The starting design is an antibody Fv that sits against the bacterial protein ApaG, covering a short helix and the strands beside it. Every structure and change in binding described here is a computational prediction, and none has been measured.

Target sequence: MTVTNSKIPEIEIVTVTDYVPQQSDPKNKRFVFYYTITIRNHSPIACQLMSRHWVIIDANRKVEEIYGEGVIGEQPVIAPGGEYQYSSGAVLETEIGTMEGRYFMIVSDASTTDEFEIPIPKFTLTVPRVLH

Starting design: VH: QVQLVQSGAEVKKPGASVKVSCKASGYTFTDHFINWVRQAPGQGLEWMGWIYPDDDYTDYAQKVQGRVTMTADTSTSTAYMDLRSLRSDDTAVYYCARQINSYSSQAFDVWGQGTTVTVSS VL: DIVMTQTPLSLSVTPGQPASISCKSSQSLEDFLGQKYLYWYLQKPGQPPQLLIYEADKRASGVPDRFSGSGSGTDFTLKISRVEAEDVGIYYCMQFSPHSYTFGQGTKVEIK

Co-folded model of the target and the binder:
């Protein structure tokens, strides 16, 4: 659900995940997942991504929290009606886990600077299986 | 000594199938991906897909998706590539190659000698 | 799909002289793990390919130190400090991306 308060710019977050067997080593509890995040600015105001917070939980309930400036070394400005897409990843000790978090953003082109955060909805990292 | 030994040359008609074998020795067969790469006469290398012998997971290049099946027999340490509905442009040398088992490297460190498949109408 | 472009496609070298081969990718070959997914192979006449360089700049076992790799992002280079007769063949760069490998077109190296 991307419904927001009228004072907070409308930002949509879309995630796609991919398990990478060639970089994984299940025998040593290493499971590599890539994710692609698409951030769409549906507001009339340019927004700049400043930092991120991730909560990663694996199947053993091990929690990892990550705070950092930008994404992939950038603090992109996302134009009105525009989008920004990037890929990154996570390494889990289990075949399944979840990620969720938030982006901390600012309005970039105004004479005033307003900070706001956008939740990143929980998504699953999982090794795909053909089960029958 | 790590070694991949492939089956002998094949001559096929269009519409037939070919199954190339790749017997591994000198290492733990189930610890490494096996990749298949082909090379048409006078042309470059084309990746076809991989198999992980431990769990039979596979992934295939889009160009051959639907026509190829890669399998592994862990009791004989042998990988197989079965290419169906052959066309003249499938004429190539087919290689199997072992992937380094490292999260930081996906190189093919050991290659088979190659299997020539000729598809002639 | 990531496009891999090698230049030159053919190279004629006087024995003992250096050679340089460029490989450019349509997308960065570095990822969140901080690795460079670029590899170099040599295919000598009548032989299967053999690994020369992995992770952009690391020599495979048994490869002479006259071979060196460098580069980052989308631009990578293989250098041969002094070309010898045994170095004749076709050089391929290769990339890894999730579920896929792509080779460059190849660079044929010959002795003048």
């Amino acid at each position: 659900m991307t419904v927001t308060n009228s004072k907070i710019p409308e930002i949509e977050i879309v995630t796609v995940t991919d398990y990478v067997p060639q970089q994984s080593d299940p025998k040593n509890k290493r499971f590599v997942f890539y994710y692609t995040i698409t951030i769409r600015n549906h507001s009339p105001i340019a927004c700049q991504l400043m930092s991120r917070h991730w909560v990663i939980i694996d199947a053993n309930r091990k929690v990892e929290e990550i705070y950092g400036e930008g994404v992939i070394g950038e603090q992109p400005v996302i134009a009105p009606g525009g989008e920004y897409q990037y890929s990154s990843g996570a390494v889990l000790e289990t075949e399944i886990g979840t990620m969720e978090g938030r982006y901390f953003m600012i309005v970039s082109d105004a004479s005033t600077t307003d900070e706001f955060e956008i939740p990143i909805p929980k998504f699953t990292l999982t090794v795909p299986r053909v089960l029958h | 000594q790590v070694q991949l030994v492939q089956s002998g040359a094949e001559v096929k008609k269009p519409g037939a199938s070919v199954k190339v074998s790749c017997k591994a020795s000198g290492y733990t067969f189930t610890d490494h991906f096996i990749n298949w790469v082909r090379q048409a006469p006078g042309q470059g290398l084309e990746w076809m897909g991989w198999i992980y012998p431990d769990d039979d997971y596979t992934d295939y290049a889009q160009k051959v998706q639907g026509r190829v099946t890669m399998t592994a027999d862990t009791s004989t340490s042998t990988a197989y590539m079965d290419l169906r509905s052959l066309r003249s442009d499938d004429t190539a040398v087919y290689y199997c190659a072992r992937q380094i088992n490292s999260y930081s490297s996906q190189a093919f460190d050991v290659w088979g000698q190659g299997t020539t498949v000729t598809v002639s109408s | 799909d990531i496009v891999m472009t090698q230049t030159p496609l053919s190279l004629s070298v006087t024995p003992g002289q250096p050679a340089s081969i460029s490989c450019k990718s349509s997308q960065s070959l570095e990822d969140f793990l901080g690795q460079k997914y670029l590899y170099w192979y040599l295919q000598k006449p009548g032989q299967p390919p053999q690994l020369l360089i992995y992770e952009a700049d690391k020599r495979a076992s048994g490869v002479p130190d006259r071979f060196s790799g460098s580069g980052s992002g989308t631009d990578f280079t293989l250098k041969i400090s002094r070309v010898e007769a045994e170095d004749v063949g076709i050089y391929y760069c290769m990339q890894f991306s999730p579920h896929s490998y792509t080779f460059g077109q190849g660079t044929k190296v010959e002795i003048k």

Residues are numbered sequentially along each chain, without an antibody numbering scheme. Heavy-chain F33 and W50 rest against target P21 and Q22 in the helix, while light-chain Y37 and F96 meet target Q23. Light-chain F32 lies across target Y34 and S88 through V91. Light-chain D31 and H99 hydrogen-bond to target Y34 and D18, respectively. Each variant is built on and compared with the reference, the best design so far.

## Variant 1

What happens when heavy-chain Y103T is paired with light-chain Q35N?

Prediction: Predicted affinity increases, and this variant becomes the reference. In CDR-H3, the smaller threonine keeps the tyrosine's contact with target R30 and also reaches Q23. Light-chain D31 gains a hydrogen bond to target Q23, while heavy-chain D31 loses its salt bridge to target K27. Light-chain position 35 makes no steady contact either way, and neither mutation can be credited alone.

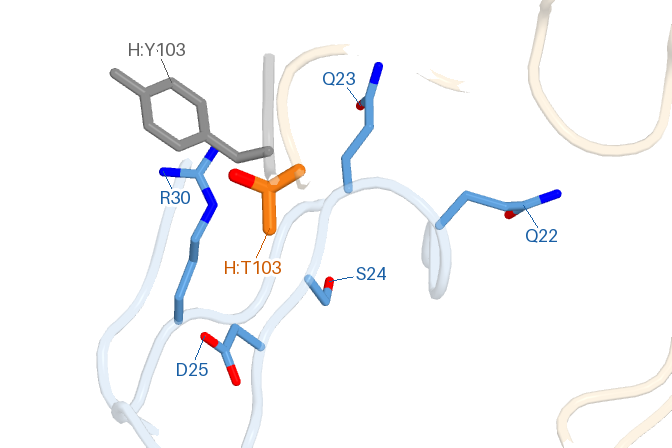
Heavy-chain Y103T is shown with the old side chain in gray, the new one in orange, and target residues, including Q23 and R30, in blue. Only one of the repeated predictions is pictured each time, with dashes for its possible hydrogen bonds; the description keeps to bonds found in a majority of the models.

## Variant 2

How does the design respond to heavy-chain F33I and Y57R?

Prediction: Predicted binding is greatly reduced. In the reference, the phenylalanine lies against target P21 and Q22, and the tyrosine against target V130. Removing both rings may cost important packing, but the variant cannot be placed reliably, so its contacts are unknown.

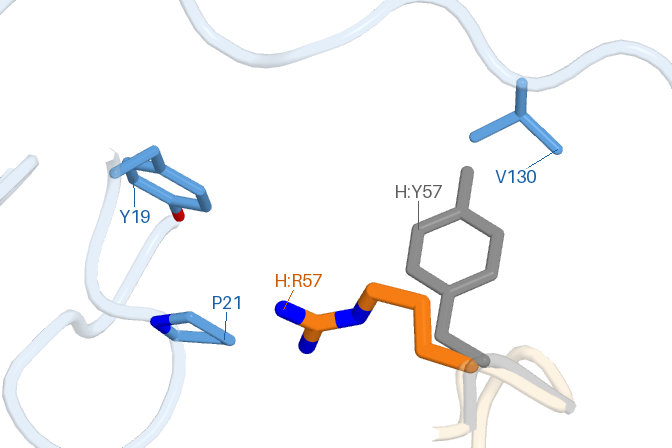
Heavy-chain Y57R is overlaid on the reference pose near target Y19, P21 and V130.

## Variant 3

What do two tyrosines, light-chain F32Y and P98Y, do?

Prediction: They are predicted to destabilize the complex severely. The phenylalanine normally fits against target V32, Y34 and S88 through V91, and the proline against target V20 and Y34. A new hydroxyl and a much larger side chain could crowd these largely nonpolar surfaces, though there is no dependable pose to check.

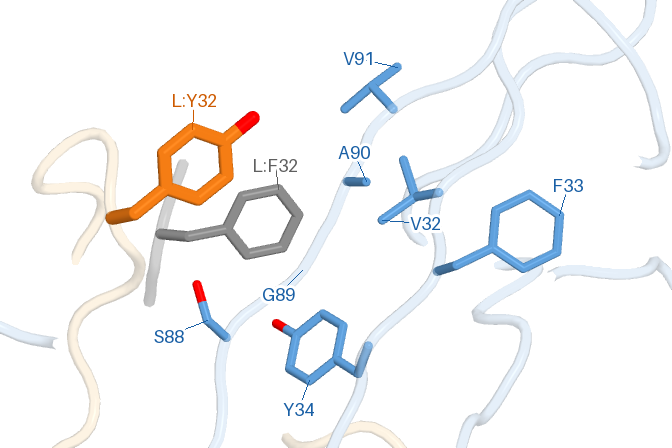
Light-chain F32Y is overlaid on the reference pose beside target V32, Y34 and S88 through V91.

## Variant 4

What follows from heavy-chain Y52N and Y57A, both in CDR-H2?

Prediction: Predicted binding is improved, and both mutations join the reference. Heavy-chain position 52 has no steady target contact before or after, and the alanine gives up the tyrosine's contact with target V130. That contact appears dispensable, but the contacts do not explain the gain.

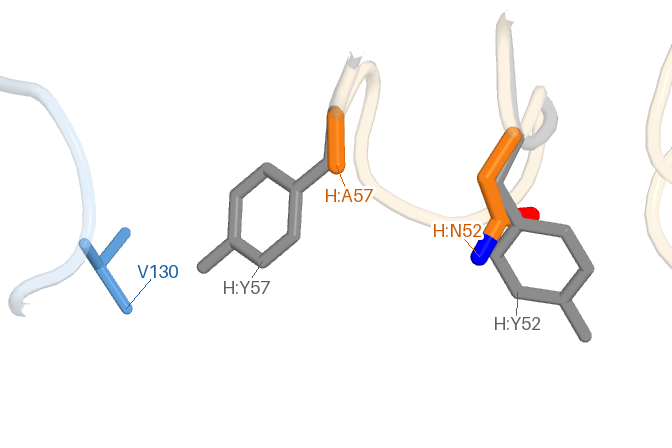
Heavy-chain Y57A and Y52N are shown with target V130.

## Variant 5

How do heavy-chain F33V and D54W fare together?

Prediction: This variant is far less likely to bind, by the model, and its placement is uncertain. Valine offers less surface than the ring that covers target P21 and Q22, while bulky tryptophan replaces an aspartate that grazes target K27. Either change could be responsible.

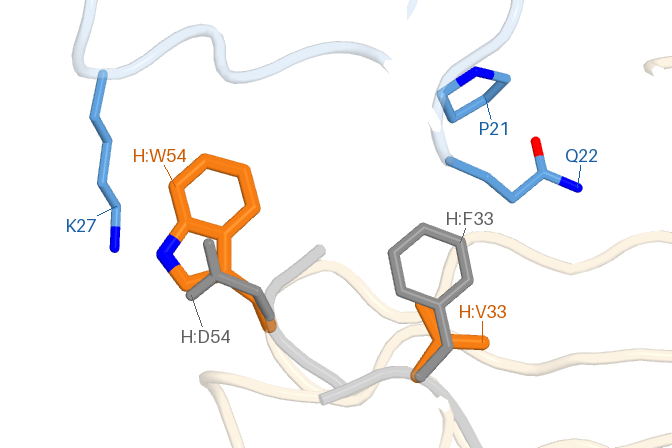
Heavy-chain F33V and D54W are overlaid on the reference pose near target P21, Q22 and K27.

## Variant 6

What does light-chain Y37L do on its own?

Prediction: The mutation is predicted to be beneficial and is carried forward. The tyrosine's hydrogen bond to target Q23 disappears, and leucine only brushes target Q23 and Y34. Light-chain F96 takes over contact with target V20 from light-chain P98, and heavy-chain Q106 loses its hydrogen bond to the target Q22 backbone. The smaller side chain may let its neighbors settle more favorably, outweighing the lost bonds.

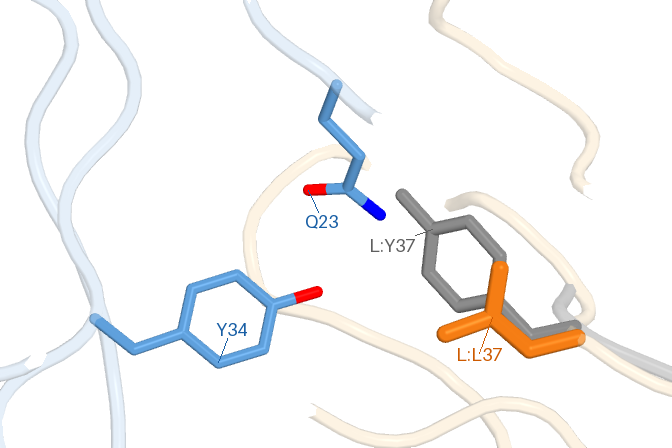
Light-chain Y37L is shown beside target Q23 and Y34.

## Variant 7

What if light-chain D31L and F32E move a negative charge one place along CDR-L1?

Prediction: Predicted affinity decreases sharply. Leucine touches target Y34 and G89 but cannot make the aspartate's hydrogen bonds to target Q23 and Y34. The pose shifts, and glutamate trades the phenylalanine's broad packing for a salt bridge with target R52 and hydrogen bonds to target Y35 and W54. Heavy-chain W50 also loses target P21. The new polar contacts apparently cannot replace the original fit.

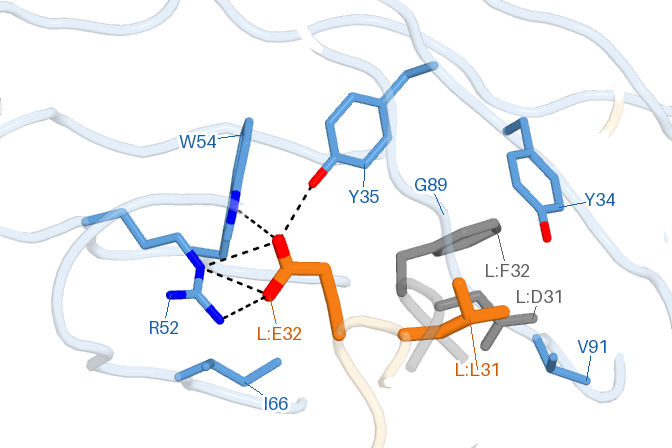
Light-chain F32E and D31L are shown near target Y34, Y35, R52 and W54, with the old binder overlaid on the new pose.

## Variant 8

Does light-chain N35L make a difference?

Prediction: Predicted binding is reduced. Both side chains only graze target Q23, so the contacts offer no clear explanation. A polar residue may suit this edge of the interface better than a hydrophobic one.

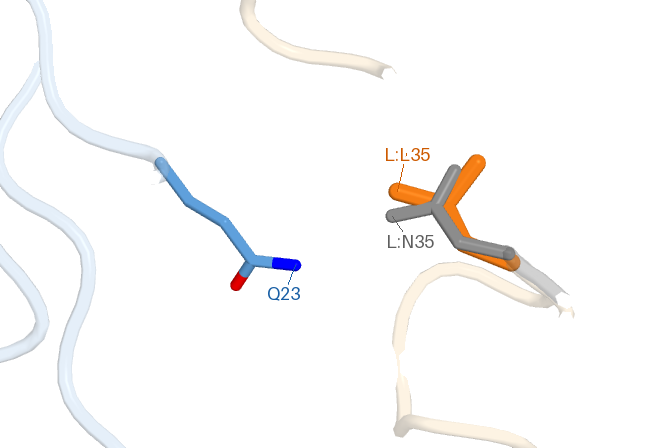
Light-chain N35L is shown beside target Q23.

## Variant 9

What comes of light-chain N35Q, which restores the starting residue, together with light-chain L37F?

Prediction: The pair is predicted to be deleterious. Both positions go from glancing to firmer contact with target Q23, the glutamine through a hydrogen bond and the phenylalanine through packing. The larger side chains may bring crowding or desolvation costs that exceed what those contacts return.

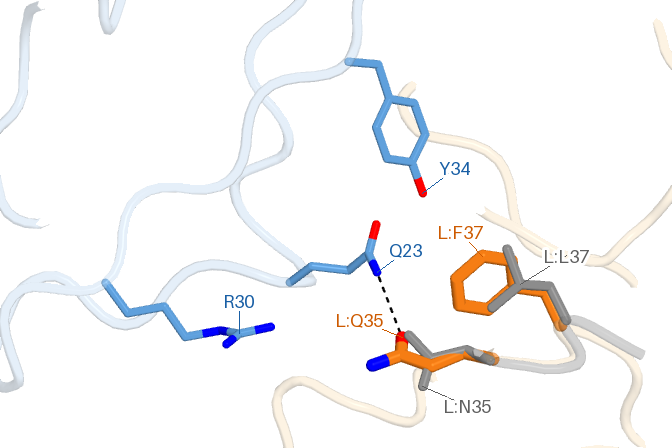
Light-chain L37F and N35Q are shown with target Q23, R30 and Y34.

## Variant 10

Which way do heavy-chain W50E and S102Y move the design?

Prediction: Predicted affinity decreases steeply. Glutamate hydrogen-bonds to target Q22 but loses the tryptophan's contact with target P21, and tyrosine finds no steady partner where serine skims target Q22. Polar contacts form elsewhere, while light-chain D31 loses its hydrogen bond to target Y34. Aromatic rings stack well on proline, so losing the tryptophan is a plausible contributor.

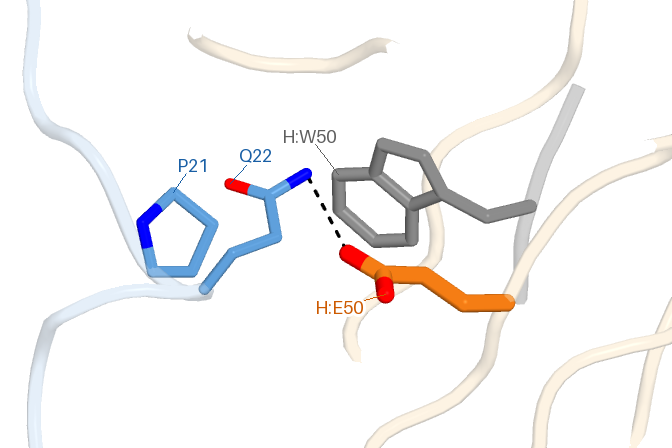
Heavy-chain W50E is shown beside target P21 and Q22.

## Variant 11

What should we expect from light-chain F32L with F96Q?

Prediction: By the model, the variant is much less likely to bind, and no reliable pose emerges. The first ring normally covers the target strands around Y34 and G89, and the second spans target V20, Q22 and Q23. Branched leucine and polar glutamine may be poor substitutes for those flat surfaces.

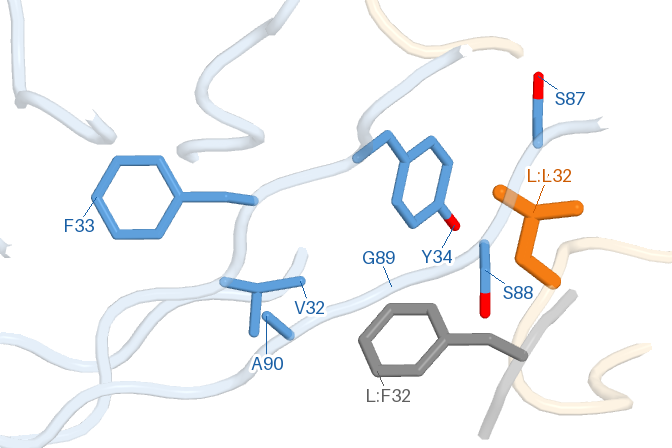
Light-chain F32L is shown with target V32, Y34 and S87 through A90.

## Variant 12

How about two glutamines, heavy-chain T103Q and light-chain H99Q?

Prediction: Predicted binding is essentially unchanged, so the reference stays. Heavy-chain Q103 keeps the contacts with target Q23 and R30 and adds hydrogen bonds to target D25 and R30. Light-chain Q99 preserves the histidine's hydrogen bond to target D18. Both positions seem to tolerate glutamine, although opposing effects could be cancelling.

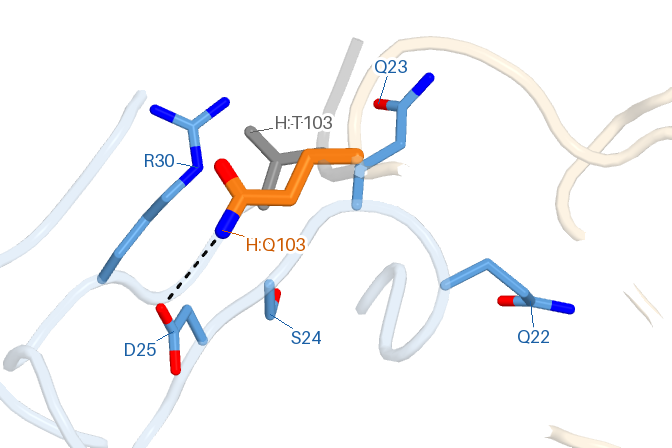
Heavy-chain T103Q is shown near target Q23, D25 and R30.

## Variant 13

What is the effect of light-chain F32Q and H99Y?

Prediction: Together they are predicted to be strongly deleterious. Of the phenylalanine's broad patch, glutamine retains only target S88. Tyrosine merely brushes target D18, without the histidine's hydrogen bond. Packing and a polar link go together here, so their costs cannot be separated.

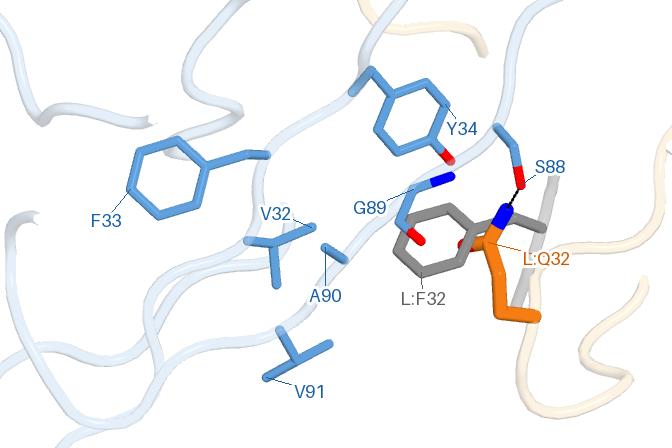
Light-chain F32Q is shown with target V32, Y34 and S88 through V91.

## Variant 14

What happens with heavy-chain W50R and light-chain D31E?

Prediction: Predicted binding is drastically reduced, leaving no trustworthy pose. Arginine puts a flexible, charged side chain in place of the ring against target P21 and Q22. Glutamate keeps the aspartate's charge, but its extra length may misalign the hydrogen bonds to target Q23 and Y34.

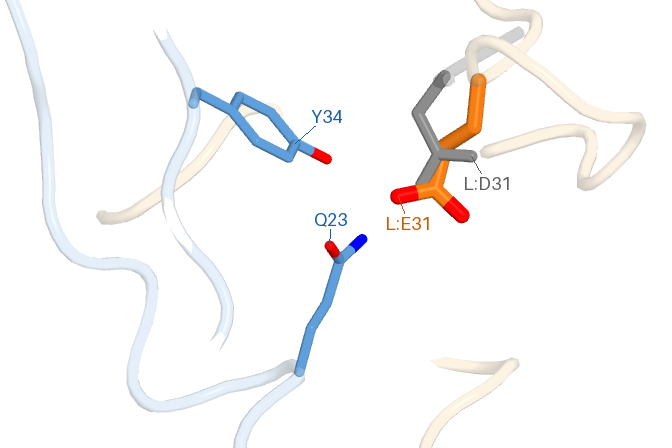
Light-chain D31E is overlaid on the reference pose beside target Q23 and Y34.

## Variant 15

How does light-chain F32L behave when its partner is light-chain H99Y?

Prediction: This pairing is predicted to destabilize the complex greatly. It replaces both the ring on the target strands and the histidine bonded to target D18, and the new contacts cannot be assigned. Hydrophobicity alone may be insufficient at light-chain position 32, though the tyrosine could also account for the loss.

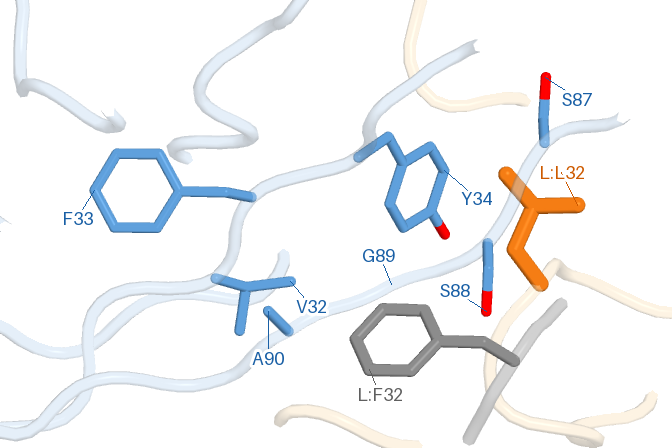
Light-chain F32L is shown near target V32, Y34, S88 and G89.

## Variant 16

What does the single mutation light-chain L33Y bring?

Prediction: Predicted affinity decreases by a large margin. Leucine lightly touches target Q23, R30 and V91, whereas tyrosine presses against V91. Meanwhile, light-chain F32 loses target V32 and V91, and light-chain D31 loses its hydrogen bond to target Y34. The larger ring appears to gain its contact by displacing its neighbors.

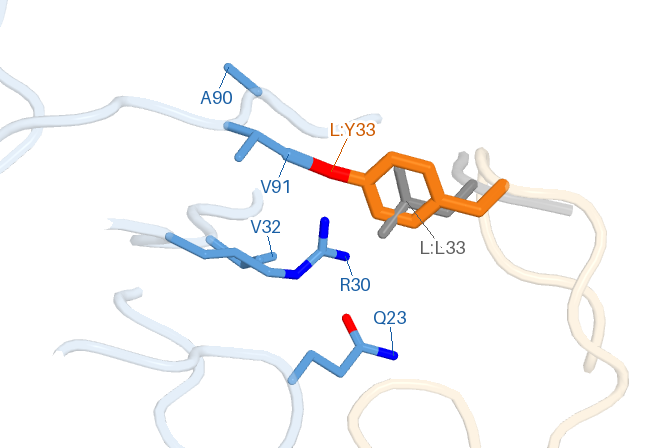
Light-chain L33Y is shown with target Q23, R30, V32 and V91.

## Variant 17

How does light-chain F96L fare in CDR-L3?

Prediction: It is predicted to be highly deleterious. Phenylalanine spans target V20, Q22 and Q23, but leucine makes no steady target contact. Heavy-chain Q106 picks up contact with target Q23, evidently without compensating. Because this mutation comes alone, it suggests that the ring's reach and shape matter here.

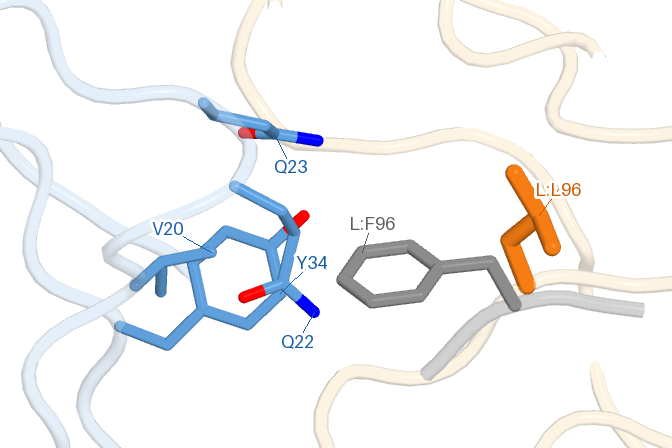
Light-chain F96L is shown near target V20, Q22, Q23 and Y34.

## The best design

Variant 6 is the overall best, with predicted binding greatly improved over the start. It carries heavy-chain Y52N, Y57A and Y103T, and light-chain Q35N and Y37L.

Final design: VH: QVQLVQSGAEVKKPGASVKVSCKASGYTFTDHFINWVRQAPGQGLEWMGWINPDDDATDYAQKVQGRVTMTADTSTSTAYMDLRSLRSDDTAVYYCARQINSTSSQAFDVWGQGTTVTVSS VL: DIVMTQTPLSLSVTPGQPASISCKSSQSLEDFLGNKLLYWYLQKPGQPPQLLIYEADKRASGVPDRFSGSGSGTDFTLKISRVEAEDVGIYYCMQFSPHSYTFGQGTKVEIK

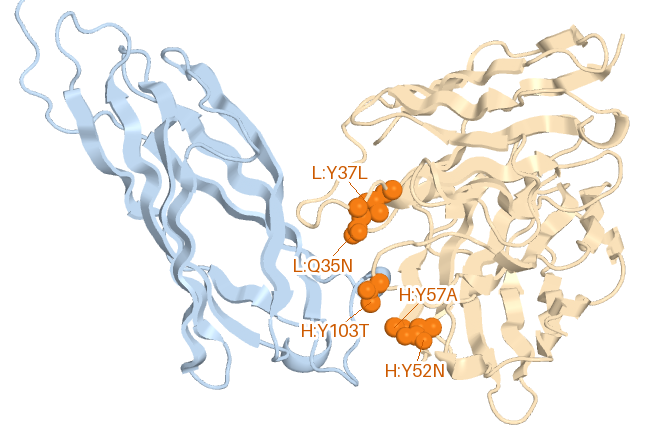
The final complex is shown with the target in pale blue, the binder in pale orange, and side chains that differ from the start as orange spheres.

## What this target wants

The predictions favor aromatic rings on two neighboring surfaces. Heavy-chain F33 and W50 and light-chain F96 surround target V20 through Q23, while light-chain F32 covers the target strands at V32, Y34 and S88 through V91. Every variant that replaces one of these rings has much lower predicted affinity, although only light-chain F96 is tested alone.

Around them, the model favors well-placed polar groups: light-chain D31 for target Q23 and Y34, and histidine or perhaps glutamine at light-chain position 99 for target D18. Threonine or glutamine appears to suit heavy-chain position 103, facing target Q23 and R30.

At the margins, the predictions favor modest side chains: light-chain L33, N35 and L37, and heavy-chain N52 and A57 as a pair. They argue against adding bulk beside light-chain F32, swapping the central rings for aliphatic or charged residues, and accepting new hydrogen bonds at the expense of existing packing.